# Fitting a minibinder to an Imm8 family immunity protein

This site mixes two kinds of chemistry. Nonpolar side chains lie among lysines and acidic residues, across strands, loops and helices, so a partner has to cover oily surface without stranding charges or backbone groups away from water. The target is an Imm8 family immunity protein from Wielerella bovis, and the binder has 74 residues.

Target sequence: MLIPELKKISCLDYDLTEFPPEIRDNFCILLILKIGFAGKTNMDTFNVAVCSPKWLANHLEKPQSGRHMIIMQSFDFPELLILIRRILNHCQAETESLAIQKMTRYFAWELEDTSSLCYPYFYF

Starting binder: DEEEELVLSSEELLEEYIKEKGYKNAKPPWVLYVDPKNGIVKFLVTINDTTYQFRVKNGKVKLIKEITDFIDLQ

In silico complex, binder last:
């Protein structure tokens, strides 16, 4: 069984290690994840939105799919990493292709068709 | 759908820009942000393991930034 491993993480627009306390419970951010397998240097790129319920309540005008979204009450980087790693452990499979297929249930894969508006794209 | 048409046309312009600039091995663009009132779409594109943010507005494609602030978790 191959277990996907989170190699690198970045957030568009914020420093995950110094997250602003004024938006701790009121945010919607995009994570960029570099995910590979143990002992390999190759990585695939995924993204996932992380949103708080307060932010969603104030910004959703129309129904949107919750696919590729993590919901957390307040931002906490260690808790976020624990959840992502738990998800990746559930995505283990006999091949890399099958593991990636499982990961696309949770994260948007770089080779997935992204012209859909099923992601939490919000108007600003 | 006017939003979907904006996204699709903006994606085509971005793909033409990437090809014209000679970038190789670009992955499909991710839609990051849509502002249909102002006709703006932002994308993320991974090219050779580097992720870039682009904006398409008024038929023009602009590179906004390269994502370089990854936290290494190994």

All structures and binding effects here come from computational prediction, not laboratory measurement. Each step makes substitutions in the binder and is compared with the reference, the best design so far.

## 1. Positions 49 and 70

Q: What do the loop substitutions D49→P and F70→E do?

A: Computed binding goes down. The binder's F70 lies across target K8, I9, S10, I32 and K34. Glutamate forms salt bridges with the lysines but leaves the isoleucines, while P49 loses a backbone hydrogen bond to target K34. Charge pairing may be poor compensation for nonpolar cover, though either substitution could be responsible.

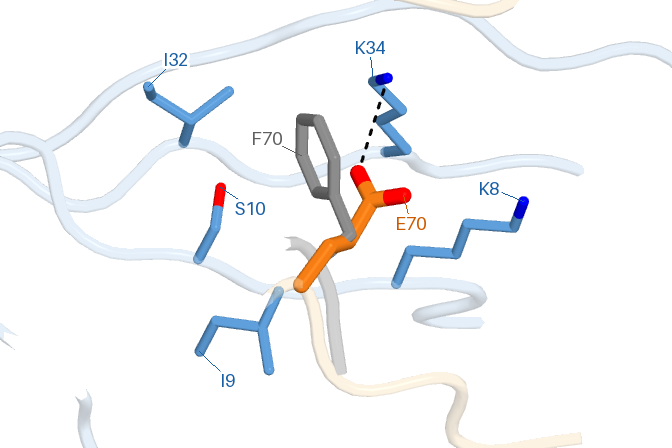
F70→E beside target K8, I9, S10, I32 and K34, with the old side chain gray, the new one orange and target residues blue. Each close-up shows one of several predicted models, with close polar atoms joined by dashes; the text follows the consensus of the predictions, so the two can differ.

## 2. Positions 32, 36, 53 and 70

Q: How does the binder respond to L32→I, P36→L, Q53→H and F70→W?

A: Predicted binding is about unchanged. Tryptophan covers the same target residues as F70, suggesting that another aromatic ring fits. On the binder's strands, H53 settles against target L12 as I32 leaves it, and loop residue 36 loses target Y123. Opposing effects may cancel.

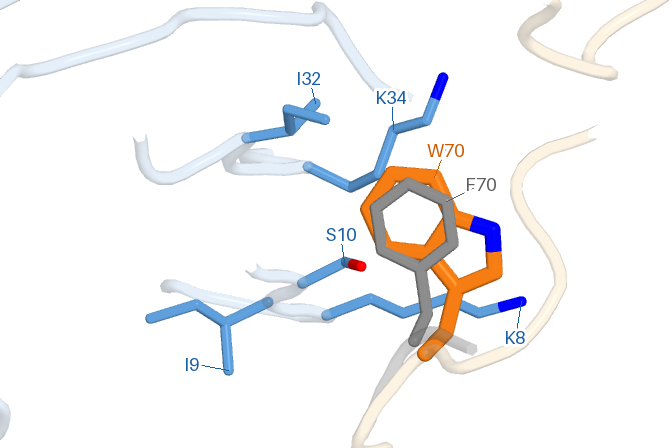
F70→W with target K8, I9, S10, I32 and K34.

## 3. Positions 34 and 65

Q: What follows from the strand substitutions V34→I and K65→L?

A: The result is a predicted loss. The binder's V34 rests on target Y123, and its K65 touches target L12 and pairs with D13. Neither replacement keeps a steady contact. Leucine cannot form a salt bridge, but the isoleucine may share the blame.

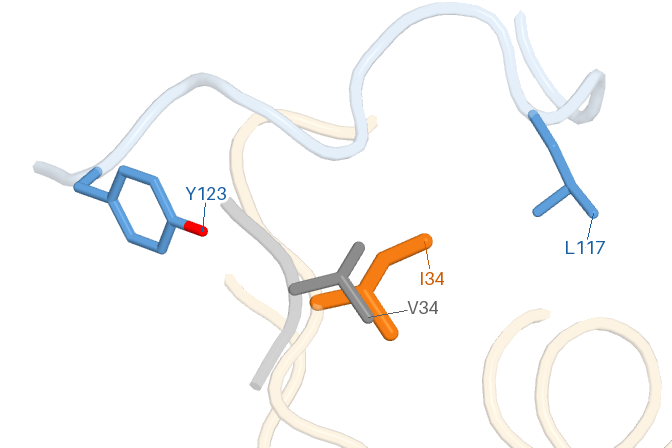
V34→I near target L117 and Y123.

## 4. Position 28

Q: Does P28→Y, in a loop, alter predicted binding?

A: The predicted effect is neutral. Proline sits against target L111, whereas tyrosine only grazes target E110 and T114. That proline contact seems dispensable.

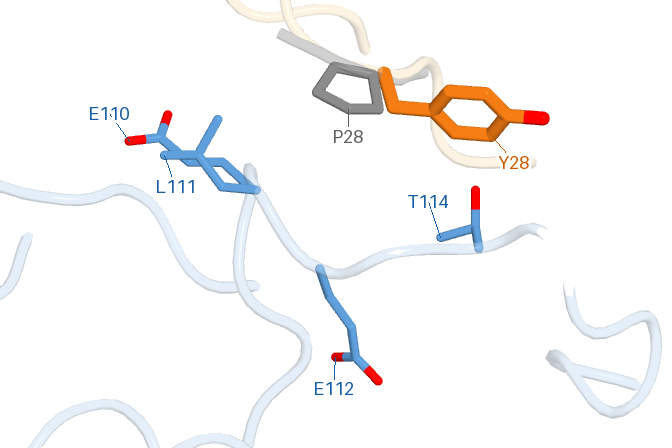
P28→Y beside target E110, L111, E112 and T114.

## 5. Positions 4, 29, 44 and 70

Q: What happens with E4→I, P29→S, L44→V and F70→W?

A: Computed binding falls. W70 again keeps the phenylalanine's contacts, helix residue I4 merely brushes target L117, and loop position 29 still has no steady partner. Strand residue 44 shifts from skimming target L30 and I32 to resting on L12. The binder's K65 also loses its salt bridge to target D13, but that happens harmlessly in step 2, so the cause is unclear.

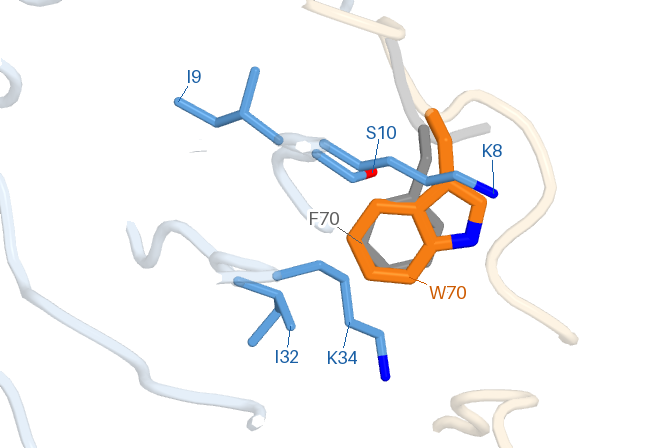
F70→W among target K8, I9, S10, I32 and K34.

## 6. Positions 3, 8, 53 and 70

Q: How do E3→F, L8→P, Q53→F and F70→Q fare together?

A: The predicted effect is negative. Like glutamate, Q70 keeps target K8 and S10 but abandons the isoleucines. Helix residue 3 trades its hydrogen bond with target Y123 for contact with Y119, and F53 meets target L12. P8 has no steady target contact, though proline could disrupt its helix.

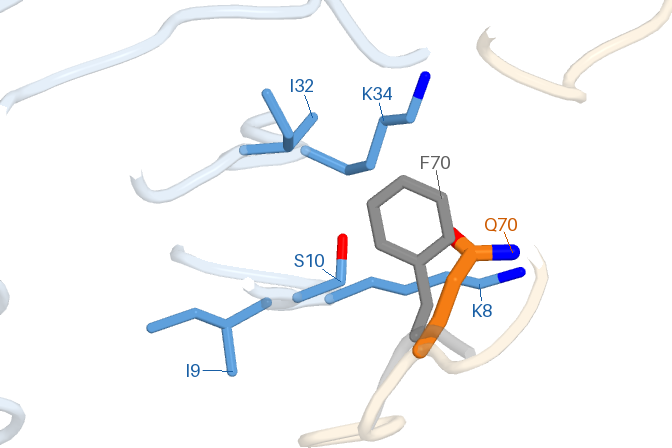
F70→Q with target K8, I9, S10, I32 and K34.

## 7. Positions 7 and 73

Q: What comes of V7→S in the helix and L73→W in the last strand?

A: There is a large predicted loss, and the model cannot place the binder reliably. In the reference, V7 only skims target S115, while L73 nestles among target L6, I9 and L81 and hydrogen-bonds to K7 through the backbone. Tryptophan may be too bulky there, or serine may weaken the helix.

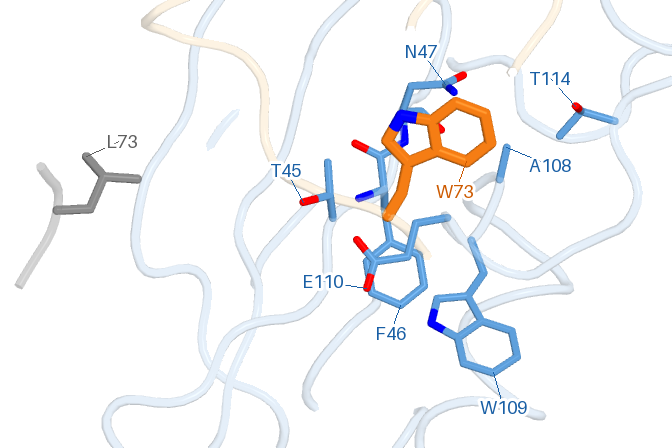
L73→W, with the variant laid onto the earlier design's pose and target T45, F46, N47, A108, W109, E110 and T114 drawn.

## 8. Position 32

Q: What does L32→I do alone?

A: Computed binding holds level. This residue in the first strand keeps target L30 and gives up L12, so either isomer appears to serve. A salt bridge also forms between binder K27 and target E110, as it does in several earlier variants.

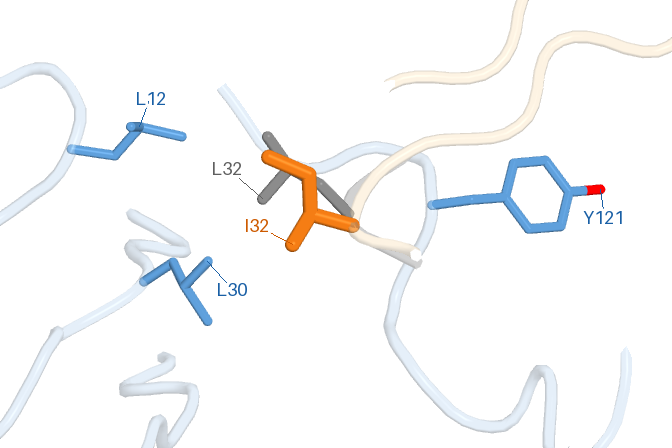
L32→I near target L12, L30 and Y121.

## 9. Positions 69 and 71

Q: What is the effect of D69→N in a loop and I71→V in the last strand?

A: The pair brings a predicted gain and becomes the reference. Valine loses target L16 but keeps F77 and the backbone pairing with I9. N69 gives up a hydrogen bond to target S10, which binder T68 now engages through a backbone hydrogen bond. Removing a negative charge near target D15 may help, although neither substitution is tested alone.

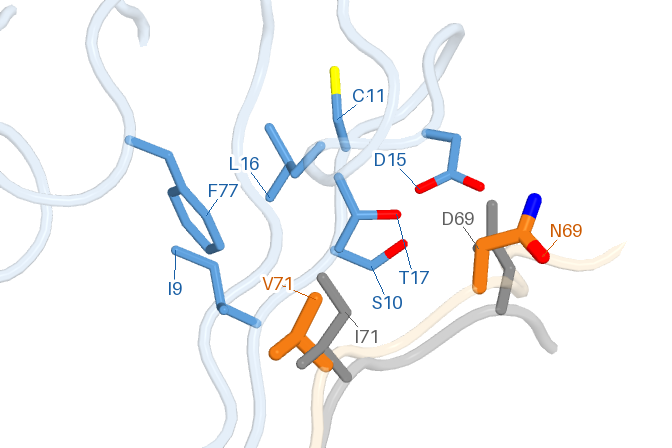
I71→V and D69→N with target I9, S10, C11, D15, L16, T17 and F77.

## 10. Position 31

Q: How does V31→P, in the first strand, play out?

A: Computed binding goes up, and the proline is carried forward. Where valine only brushes target T114, proline sits against it. Binder W30 also gains target L117, and binder L44 gains target I32 and N47. The rigid ring may hold the strand in a shape that suits this surface.

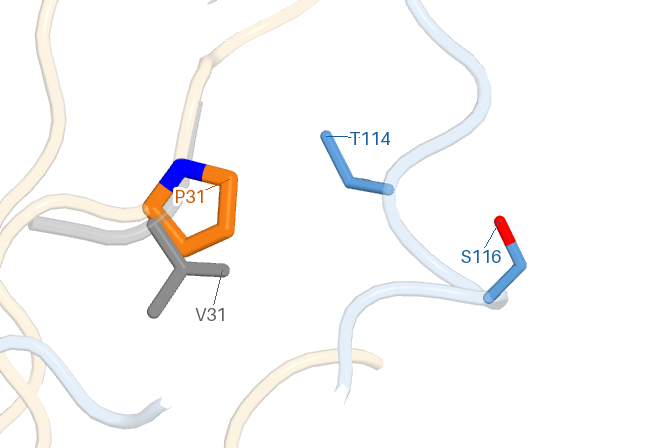
V31→P beside target T114 and S116.

## 11. Position 27

Q: What does K27→I do in its loop?

A: It gives a predicted loss. Isoleucine touches target E110 and L111 but cannot keep lysine's salt bridge with E110. Beside this acidic residue, positive charge seems worth more than added nonpolar contact.

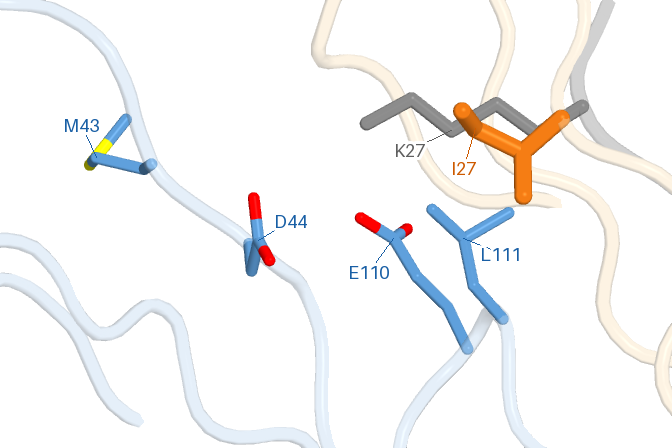
K27→I near target M43, D44, E110 and L111.

## 12. Positions 3, 31, 70 and 72

Q: What results from E3→A, P31→V, F70→R and D72→L?

A: Computed binding drops sharply, with no trustworthy binding arrangement. Binder E3 has no steady contact by now, and D72 only grazes target K7 and K8. Likelier causes are undoing the proline and placing arginine near target K8 and K34, where like charges would repel.

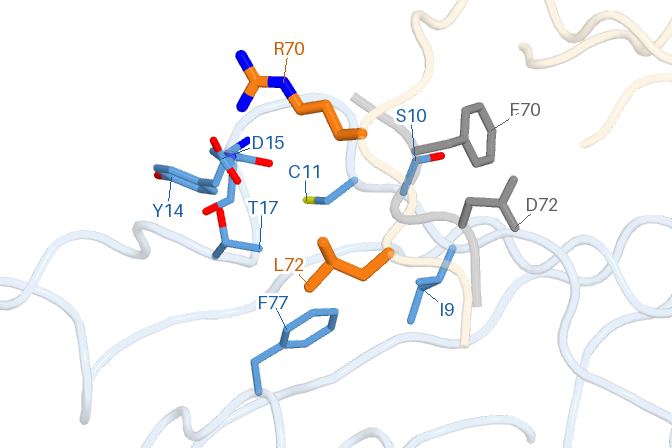
F70→R and D72→L with target I9, S10, C11, Y14, D15, T17 and F77.

## 13. Position 44

Q: How does L44→T, in the second strand, affect the design?

A: The predicted effect is strongly negative. Leucine presses against target I32 and N47, which the shorter, polar threonine scarcely reaches. Binder Y33 also loses target F122, and T68 its bond to target S10. Leucine's nonpolar bulk may support the wider interface.

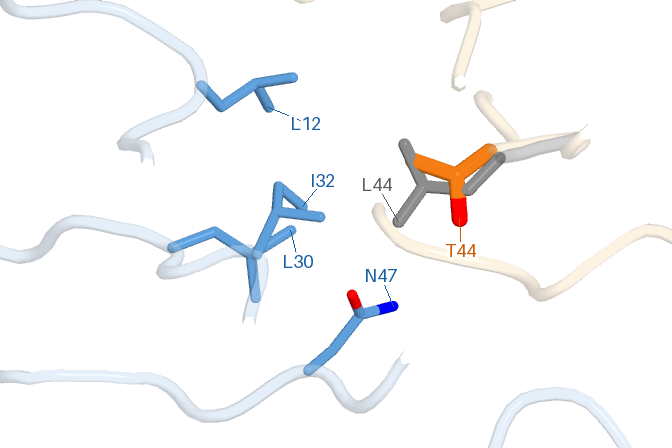
L44→T beside target L12, L30, I32 and N47.

## 14. Position 32

Q: What about L32→V?

A: Computed binding declines. Valine still touches target L30, but binder Y33 loses target F122 and binder L44 loses target N47. Since isoleucine is tolerated, the likely problem is valine's smaller size rather than its branching.

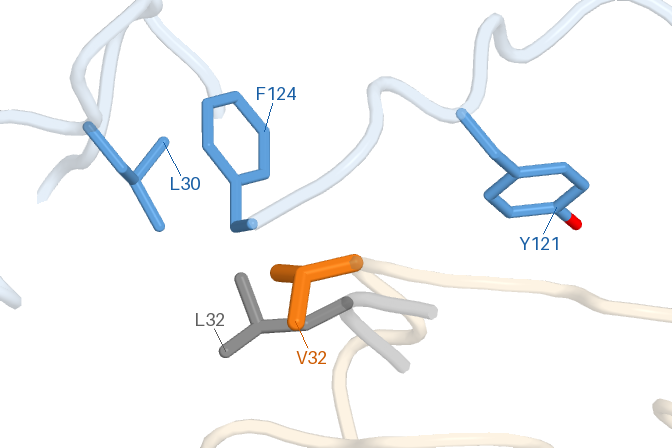
L32→V with target L30, Y121 and F124.

## 15. Positions 30, 32, 51 and 73

Q: What do the strand substitutions W30→F, L32→I, T51→V and L73→F do?

A: They yield a predicted gain and make the new reference. F30 keeps target A108 and T114, exchanging N47, L117 and Y121 for Y119. I32 adds side-chain contact and backbone pairing with target F124, while V51 gives up a hydrogen bond to target K34. F73 keeps leucine's partners and also leans on target K7. Closer strand pairing and a fuller pocket may contribute, but the credit cannot be divided.

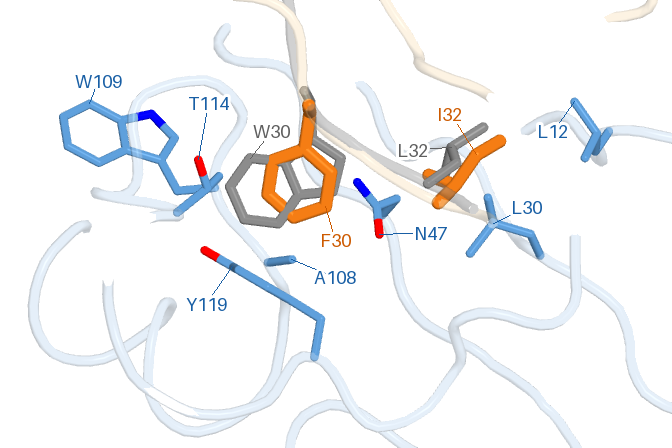
W30→F and L32→I among target L12, L30, N47, A108, W109, T114 and Y119.

## 16. Position 3

Q: What does E3→M do in the helix?

A: Predicted binding stays about the same, so the reference stands. Glutamate has no steady partner and methionine only brushes target Y119, suggesting a peripheral position.

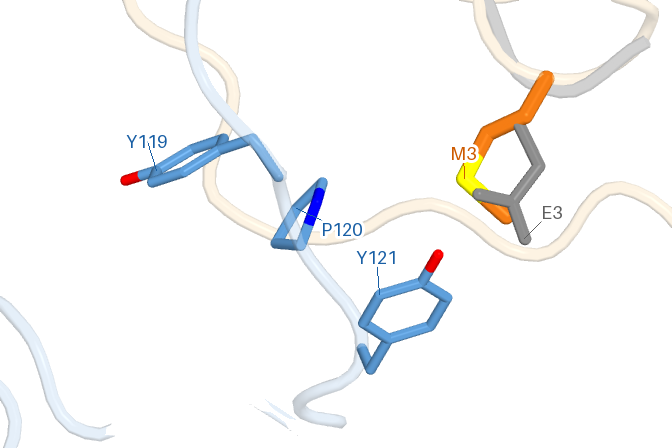
E3→M near target Y119, P120 and Y121.

## What this target wants

The best design comes from step 15 and carries W30→F, V31→P, L32→I, T51→V, D69→N, I71→V and L73→F. Its predicted binding is far better than the starting binder's, and its interface is modelled with confidence.

Final binder: DEEEELVLSSEELLEEYIKEKGYKNAKPPFPIYVDPKNGIVKFLVTINDTVYQFRVKNGKVKLIKEITNFVDFQ

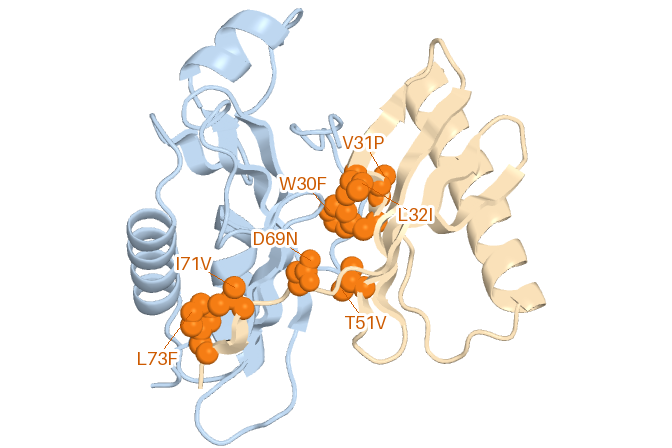
The final complex, with the target pale blue, the binder pale orange and side chains that differ from the start as orange spheres.

The predictions favor an interface carried by two binder segments. In one, an aromatic ring at 70 covers target I9 and I32 and the neighboring lysines, while nonpolar V71 and F73 meet target F77 and L81 and pair their backbones with I9 and K7. In the other, an aromatic residue at 30 and proline at 31 sit against target T114, leucine or isoleucine at 32 meets target L30, and Y33 and V34 rest on the target's aromatic tail.

They also favor leucine at 44 and lysine at 27, opposite target E110. With less certainty, they support lysine at 65 beside target D13 and a neutral residue at 69.

The clearest things to avoid are threonine at 44, valine at 32 and removing the charge at 27. Polar or charged residues at 70 and tryptophan at 73 are suspect too, though their predicted losses all come alongside other substitutions.